Reshaping an antibody Fv against a DUF3303 protein

The binder covers a stretch of beta strands, one side of a helix and the neighboring loops on a DUF3303 domain-containing protein from a Flavobacteriaceae bacterium. This surface mixes hydrophobic and aromatic patches with several positively charged side chains. All structures and binding outcomes here are computed, not measured.

Target sequence: MESVKMIWDFYGPNAEAIAKHHEKHVGEFAISECLETVTTGTSKIVDGHYMAFMIVPNEQVMHLREILKPHRGQRYFPEN

Starting Fv: VH: EVQLVESGGGLVQPGGSLRLSCAASGFTVSDYEMHWVRQAPGQGLEWVAYIFTLFDYSSYADSVKGRFTISADTSKNTAYLQMNSLRAEDTAVYYCARLDVYRGSGTYPGAMAYWGQGTLVTVSS VL: DIQMTQSPSSLSASVGDRVTITCRASQSISSLVAWYQQKPGKAPKLLIYSNSNLQSGVPSRFSGSRSGTDFTLTISSLQPEDFATYYCQQEGGGGYGYTFGQGTKVEIK

Folding the sequences together gives this model.
Amino acid sequence: MESVKMIWDFYGPNAEAIAKHHEKHVGEFAISECLETVTTGTSKIVDGHYMAFMIVPNEQVMHLREILKPHRGQRYFPEN
Amino acid sequence: EVQLVESGGGLVQPGGSLRLSCAASGFTVSDYEMHWVRQAPGQGLEWVAYIFTLFDYSSYADSVKGRFTISADTSKNTAYLQMNSLRAEDTAVYYCARLDVYRGSGTYPGAMAYWGQGTLVTVSS
Amino acid sequence: DIQMTQSPSSLSASVGDRVTITCRASQSISSLVAWYQQKPGKAPKLLIYSNSNLQSGVPSRFSGSRSGTDFTLTISSLQPEDFATYYCQQEGGGGYGYTFGQGTKVEIK
């Protein structure tokens, strides 16, 4: 399945907490909208920079981008 | 084999327009961020613009915003840079580059692992 | 856009020398840096991505590190083929550009 990782970047001493809160928020949105093929999470980039993300199928990208307003997106390639 | 071939460079007068092409092979253009990077004679590298077609997103350096437009044609597997209102400071070799995305949980922006050999744009009266 | 300031602008070195090039980001939100090598008339070649990861096919004498907004490329023992110009680049995202440093020319002494 071709997918895009929608990303929100958070910076500063509270970046981890904010990213985890945002991940929970978008995860709850996905459940309420019955989005069965999305995956959410967070990642530490470096100290003081965390991201929250949602991996979505290509066909859902434009719709979800308009609603959730991610900061950026990347093509997602699952690890083999 | 991944290849990027730029074309469309040439001599143009200030205020003129030029369209650069980046023909890609060995991968699908829409799967990656496609970037333009330029280098004026004897100068360093300057990032210009990128497009990520699947996300319908493009971004530009402040120095070219409003004058340059990046686009892609998936049917021709080619990215384009439309340059309008050209100035002498736009004189440079223009490189096309593909941003690699590292697999698995490594979803950082990545780095430009593949480059073309460049096409020269000269803006002179 | 975030500015990336490289130092030094040029250096002279001998084969076998340890060479260190530093790149400083203008803002703390620049978190990830790539390093490139460029020889005259050639396109840049990726050496290091995401601060410290060695690109495939790049010799292990190249390494990278980060401390705050300072990013460093190190060549542990300079070889004849390493005389070139080196650039750092902010790995963008979040609406920030992919800004390059101004370059560091490494010349034969």

Numbering runs sequentially along each chain. At the start, heavy Phe52, Leu54 and Phe55 in CDR-H2 lie across the target's strands and helix, and heavy Asp31 forms a salt bridge with target Arg75. Heavy Tyr32 and Arg103 meet target Phe77, while the light chain covers target Tyr11, Ile45, Val46 and His49. Each round alters the working design, the best one so far.

1. What happens on changing heavy arginine 103 to leucine and light serine 31 to valine? The CDR-H3 arginine rests against target Phe77, and the CDR-L1 serine hydrogen-bonds to target His49. Predicted binding is reduced, and the pair is dropped. No reliable pose emerges. Valine cannot make the serine's side-chain hydrogen bond, but either substitution could be responsible.

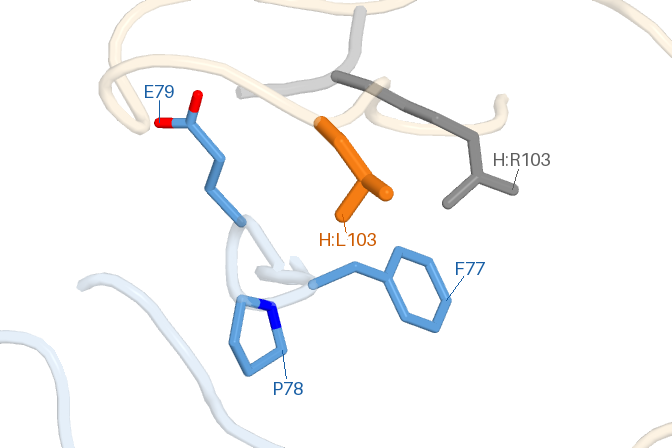
Heavy arginine 103 to leucine near target Phe77, Pro78 and Glu79, with the old side chain gray, the new one orange and target residues blue. The close-ups each come from a single predicted structure, whose polar contacts are dashed; the text goes by what most predictions agree on, which may be fewer bonds.

2. How does the design respond to heavy phenylalanine 52 to tyrosine with heavy alanine 111 to glycine? The ring contacts target Val4, Gly73, Gln74 and Arg75, while the CDR-H3 alanine has no lasting contact. Computed binding goes down, so neither stays. The binder's placement is uncertain; the hydroxyl may crowd a snug site, or glycine may loosen its loop.

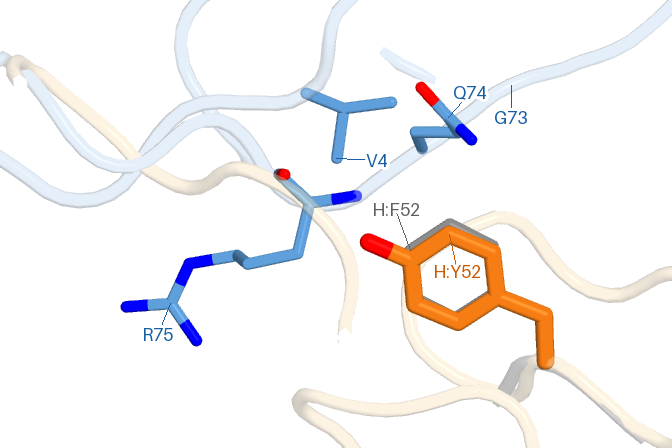
Heavy phenylalanine 52 to tyrosine, overlaid on the earlier pose, with target Val4, Gly73, Gln74 and Arg75.

3. What about heavy threonine 107 to glutamine and light leucine 32 to valine? The CDR-H3 threonine grazes target Lys5 and Met51, and the CDR-L1 leucine leans on target Ile45. Predicted binding is about unchanged, and the working design stands. Glutamine just reaches target Lys5, and valine only brushes target Ile45 and Val46, suggesting that the leucine's packing contributes little.

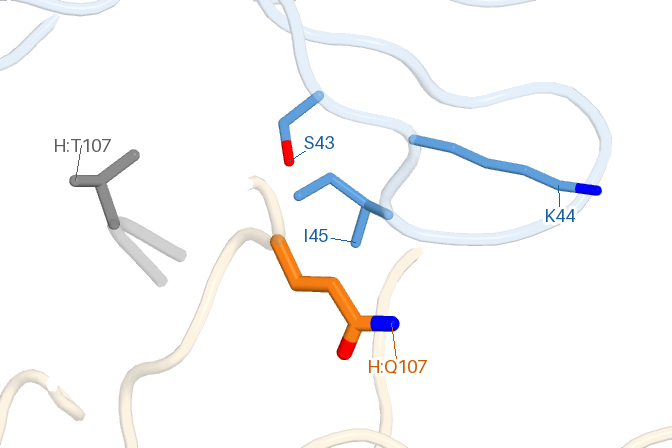
Heavy threonine 107 to glutamine, with the old binder overlaid on the new pose, beside target Ser43, Lys44 and Ile45.

4. What does heavy threonine 107 to aspartate do alone? The threonine lies at the fringe of target Lys5 and Met51. Computed binding stays roughly level, and the substitution is not kept. Aspartate skims those residues and target Gln74, apparently too loosely for its charge to matter.

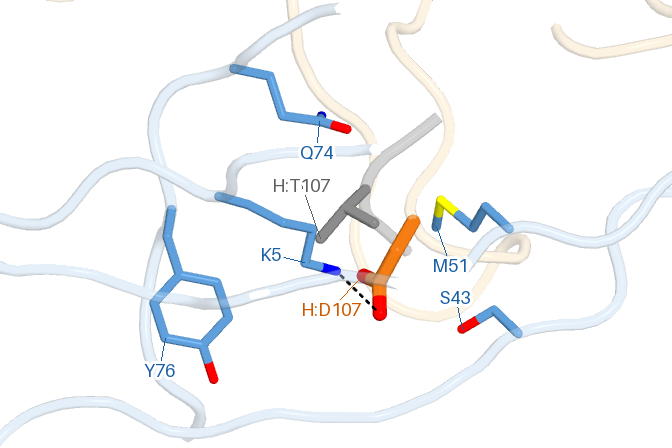
Heavy threonine 107 to aspartate with target Lys5, Ser43, Met51, Gln74 and Tyr76.

5. What follows from heavy leucine 54 to arginine plus light serine 31 to asparagine? The leucine touches target Val4, Asn58 and Arg75, and the serine bonds to target His49. The pair is predicted to impair binding and is set aside. There is no dependable model of the new contacts. A positive charge beside target Arg75 is a plausible cost, though the asparagine may also contribute.

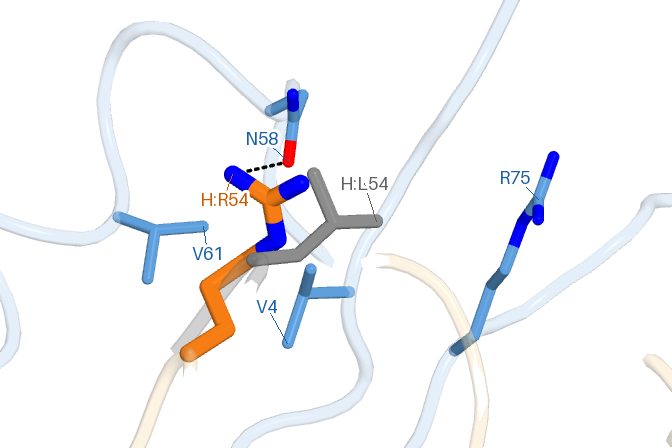
Heavy leucine 54 to arginine with target Val4, Asn58, Val61 and Arg75.

6. How do heavy phenylalanine 52 to isoleucine and light leucine 32 to isoleucine fare? The ring spans target Val4 and Gly73 through Arg75, and the leucine meets target Ile45. Computed binding goes down sharply, and both are discarded. The complex cannot be placed with confidence. Together with round 2, this hints that heavy position 52 needs a flat, unsubstituted ring, although neither round isolates it.

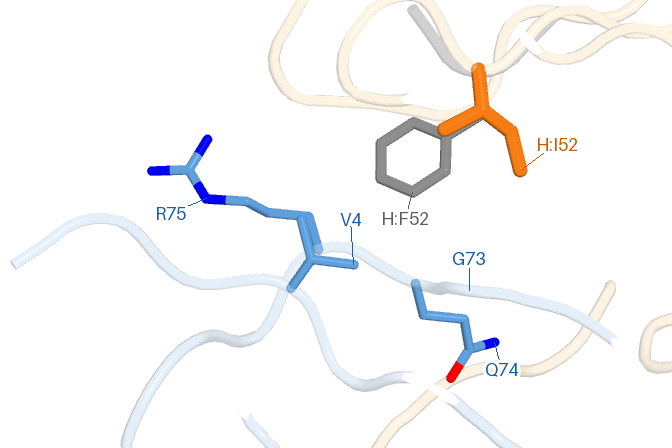
Heavy phenylalanine 52 to isoleucine, overlaid on the earlier pose, with target Val4, Gly73, Gln74 and Arg75.

7. What comes of heavy arginine 103 to isoleucine with light asparagine 51 to tyrosine? The arginine lies against target Phe77, and the CDR-L2 asparagine grazes target Val46. The pair is predicted to destabilize the complex greatly and is dropped. No trustworthy pose results. As in round 1, a hydrophobic side chain may replace the long, polar arginine poorly, but the tyrosine's bulk could also interfere.

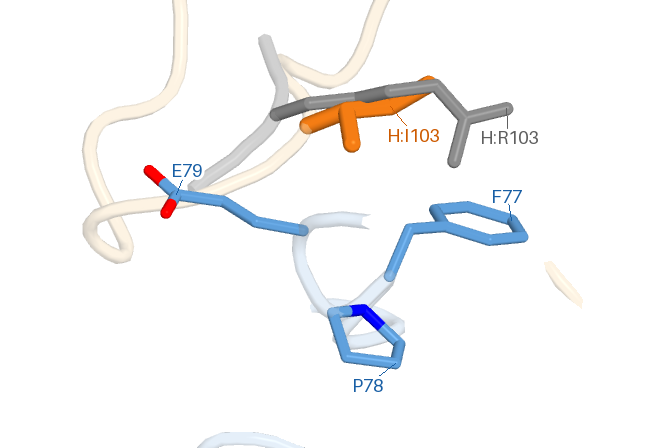
Heavy arginine 103 to isoleucine with target Phe77, Pro78 and Glu79.

8. What is the effect of heavy phenylalanine 55 to tyrosine and heavy proline 109 to leucine? The ring sits among target Val61, Arg65, Pro70, Arg72 and Gly73, and the CDR-H3 proline brushes target Arg72 and Gln74. Predicted binding is essentially unchanged, so neither is adopted. Tyrosine keeps the ring's contacts, adds target Met6 and bonds through its backbone to target Arg65, while leucine settles against target Arg72. Extra contacts evidently need not bring a net gain.

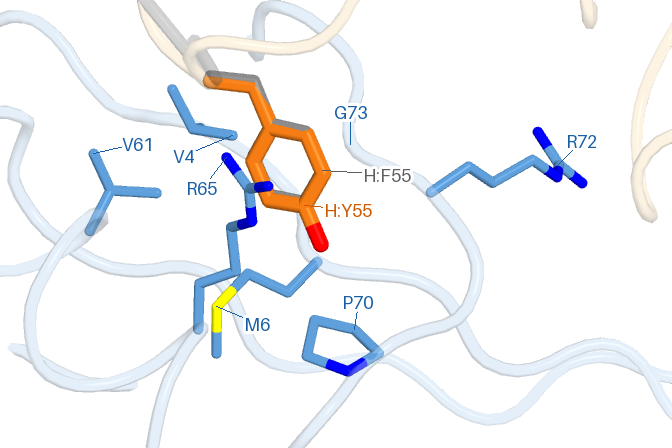
Heavy phenylalanine 55 to tyrosine with target Val4, Met6, Val61, Arg65, Pro70, Arg72 and Gly73.

9. What happens with heavy aspartate 100 to arginine and light serine 30 to tyrosine? Neither old residue, in CDR-H3 and CDR-L1 respectively, touches the target steadily. Predicted binding is improved, and both enter the working design. The tyrosine lies against target Tyr11, Gly48 and His49, probably covering surface that serine cannot reach. The arginine makes no steady contact but might reshape CDR-H3: heavy Val101 now meets target Phe77, heavy Thr107 meets target Ile45, and heavy Arg103 bonds to the backbone of target Pro78. Meanwhile heavy Phe55, light Ile29 and light Arg66 release target Val61, Tyr11 and Val46, respectively. Neither substitution can take sole credit.

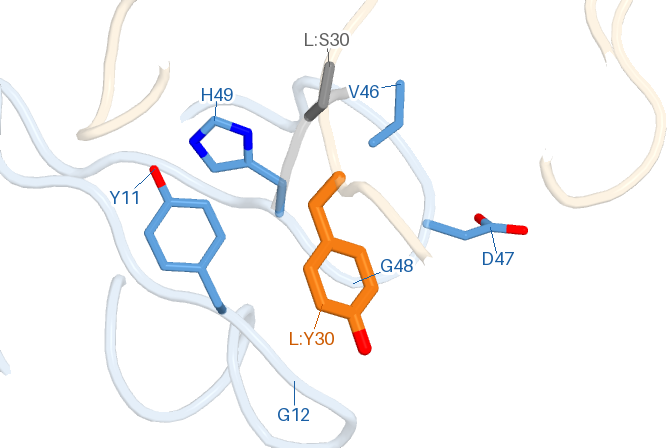
Light serine 30 to tyrosine with target Tyr11, Gly12, Val46, Asp47, Gly48 and His49.

10. How does heavy phenylalanine 55 to tyrosine behave alongside heavy tyrosine 108 to isoleucine? The phenylalanine contacts target Arg65, Pro70, Arg72 and Gly73. Heavy Tyr108 now rests on target Gln74 and hydrogen-bonds with it and with the backbone of target Arg75. Computed binding goes down, and the pair is left out. Heavy Tyr55 adds target Val61 and a bond to the backbone of target Pro70, but isoleucine only grazes target Gln74, and light Leu32 leaves target Ile45. Since heavy Tyr55 is tolerated in round 8, losing heavy Tyr108 is the likelier cause.

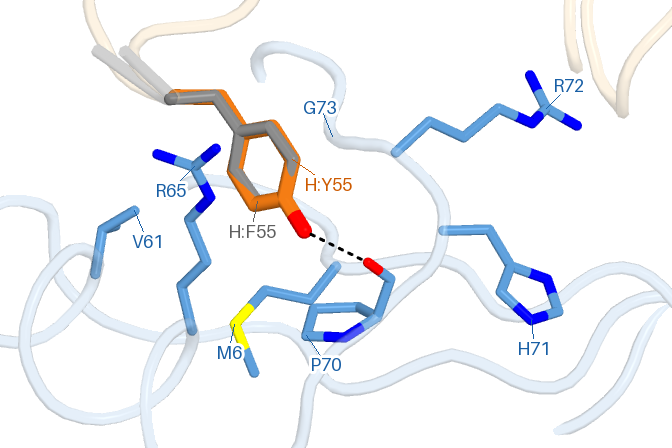
Heavy phenylalanine 55 to tyrosine with target Met6, Val61, Arg65, Pro70, His71, Arg72 and Gly73.

11. What about heavy tyrosine 32 to phenylalanine and light leucine 32 to threonine? The CDR-H1 tyrosine touches target Phe77, and the leucine covers target Ile45 and Val46. Computed binding holds about steady, and the working design stands. Phenylalanine keeps the ring contact, so the hydroxyl seems dispensable, while threonine only skims the leucine's partners. Heavy Phe55 regains target Val61, and heavy Thr107 loses target Ile45.

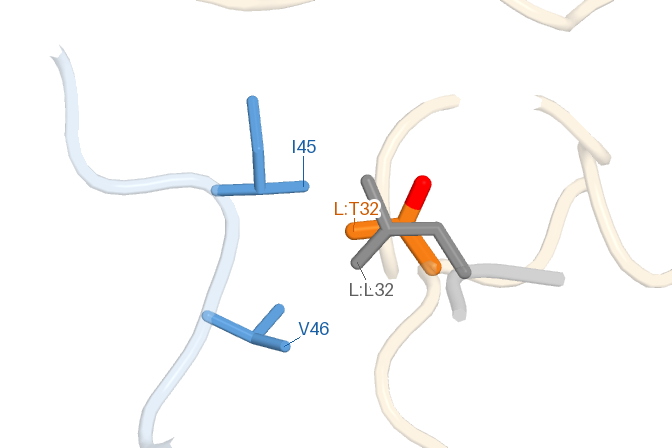
Light leucine 32 to threonine with target Ile45 and Val46.

12. What results from heavy tyrosine 57 to serine and light glutamate 91 to aspartate? These CDR-H2 and CDR-L3 residues have no steady hold on the target. The pair is predicted to stabilize the complex and is carried forward. The new residues make no lasting contact either. Heavy Thr107 and light Leu32 lose their packing against target Ile45, as does light Tyr96 against target Tyr11. The contacts do not explain the gain.

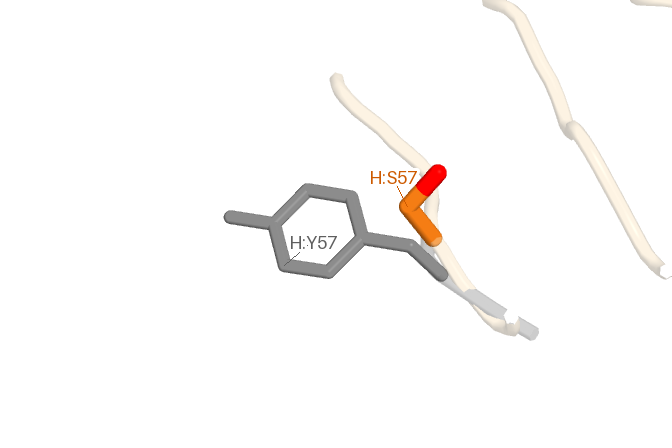
Heavy tyrosine 57 to serine, with no target residue near enough to draw.

13. How do heavy glycine 104 to aspartate and light glycine 93 to arginine play out? The CDR-H3 glycine brushes target Tyr76, Phe77 and Glu79, and the CDR-L3 glycine's backbone bonds to target Gln74. Predicted binding is about unchanged, and neither is retained. Aspartate grazes target Glu79, and heavy Phe52 loses target Val4. The arginine's backbone bonds to target Tyr11, but its charge sits near target Arg72, so gains and costs may cancel.

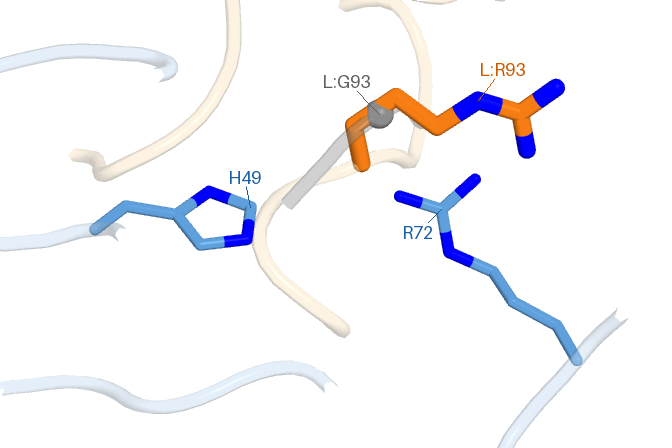
Light glycine 93 to arginine, with the old binder overlaid on the new pose, beside target His49 and Arg72.

14. What follows from heavy tyrosine 32 to glutamine with heavy glycine 104 to leucine? The tyrosine rests on target Phe77, and the glycine lightly touches target Tyr76, Phe77 and Glu79. Predicted binding is greatly reduced, and both are discarded. The pose is too uncertain to read. Losing the ring, which round 11 preserves, may matter, or leucine may fit poorly where aspartate is tolerated.

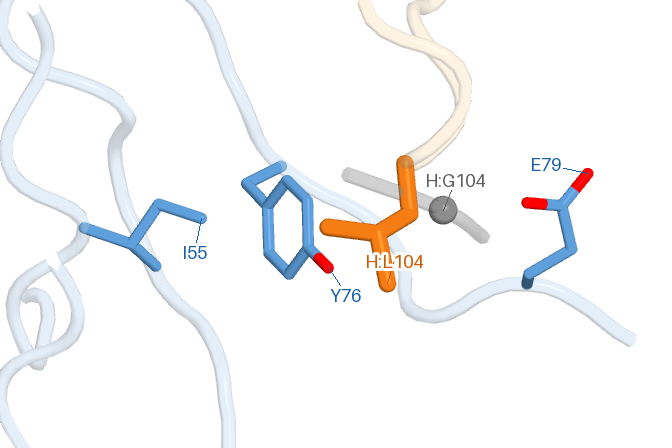
Heavy glycine 104 to leucine with target Ile55, Tyr76 and Glu79.

15. What does heavy threonine 107 to aspartate do in the present working design? Here the threonine has no steady target contact. Computed binding goes up, and the substitution is kept. The aspartate's backbone bonds to target Lys5, and that of heavy Pro109 to target Gln74. Heavy Tyr102 bonds to the backbone of target Arg75 and replaces heavy Val101 against target Phe77. The same substitution is neutral in round 4, so the intervening changes probably allow CDR-H3 to settle differently.

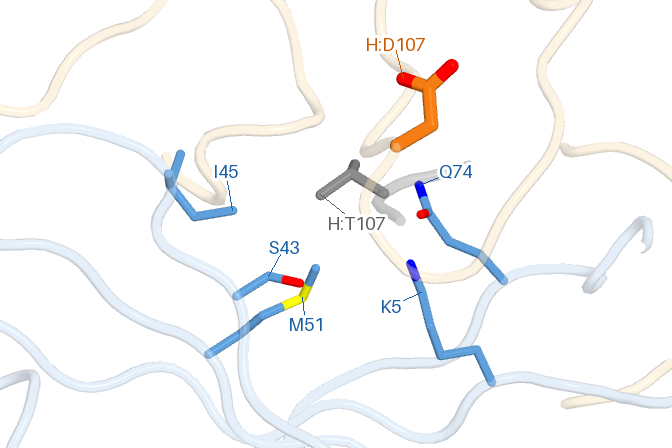
Heavy threonine 107 to aspartate with target Lys5, Ser43, Ile45, Met51 and Gln74.

The round 15 design is the best overall, carrying heavy Ser57, Arg100 and Asp107 with light Tyr30 and Asp91. Its predicted binding is greatly improved over the start, and its interface is modelled with confidence.

Final Fv: VH: EVQLVESGGGLVQPGGSLRLSCAASGFTVSDYEMHWVRQAPGQGLEWVAYIFTLFDSSSYADSVKGRFTISADTSKNTAYLQMNSLRAEDTAVYYCARLRVYRGSGDYPGAMAYWGQGTLVTVSS VL: DIQMTQSPSSLSASVGDRVTITCRASQSIYSLVAWYQQKPGKAPKLLIYSNSNLQSGVPSRFSGSRSGTDFTLTISSLQPEDFATYYCQQDGGGGYGYTFGQGTKVEIK

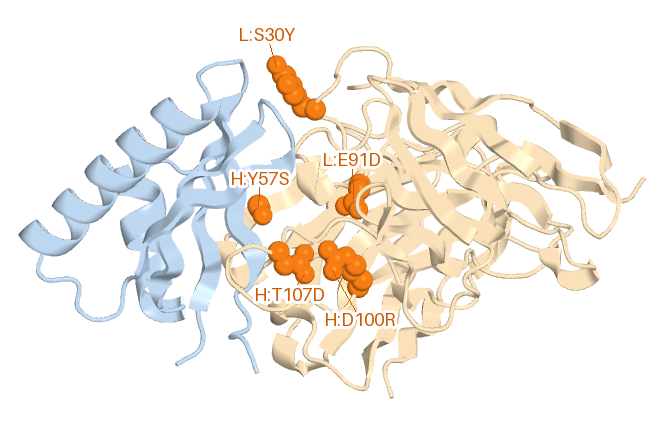
The whole final complex, with the target pale blue, the binder pale orange and side chains that differ from the start as orange spheres.

For this target, the predictions favor a hydrophobic CDR-H2 core: heavy Phe52 over target Val4 and Gly73 through Arg75, heavy Leu54 beside it, and phenylalanine or tyrosine at heavy 55. Around target Phe77, they favor a ring at heavy 32 together with heavy Tyr102 and Arg103. They also favor keeping heavy Tyr108, placing light Tyr30 against target Tyr11 and His49 and, alongside the other retained substitutions, putting heavy Asp107 near target Lys5. Light position 32 appears to tolerate smaller side chains.

The predictions argue against replacing heavy Phe52 or light Ser31, putting a positive charge at heavy 54, using aliphatic side chains at heavy 103, 104 or 108, and removing the ring at heavy 32. Each of these cautions comes from paired substitutions, so the blame on any one position remains an inference.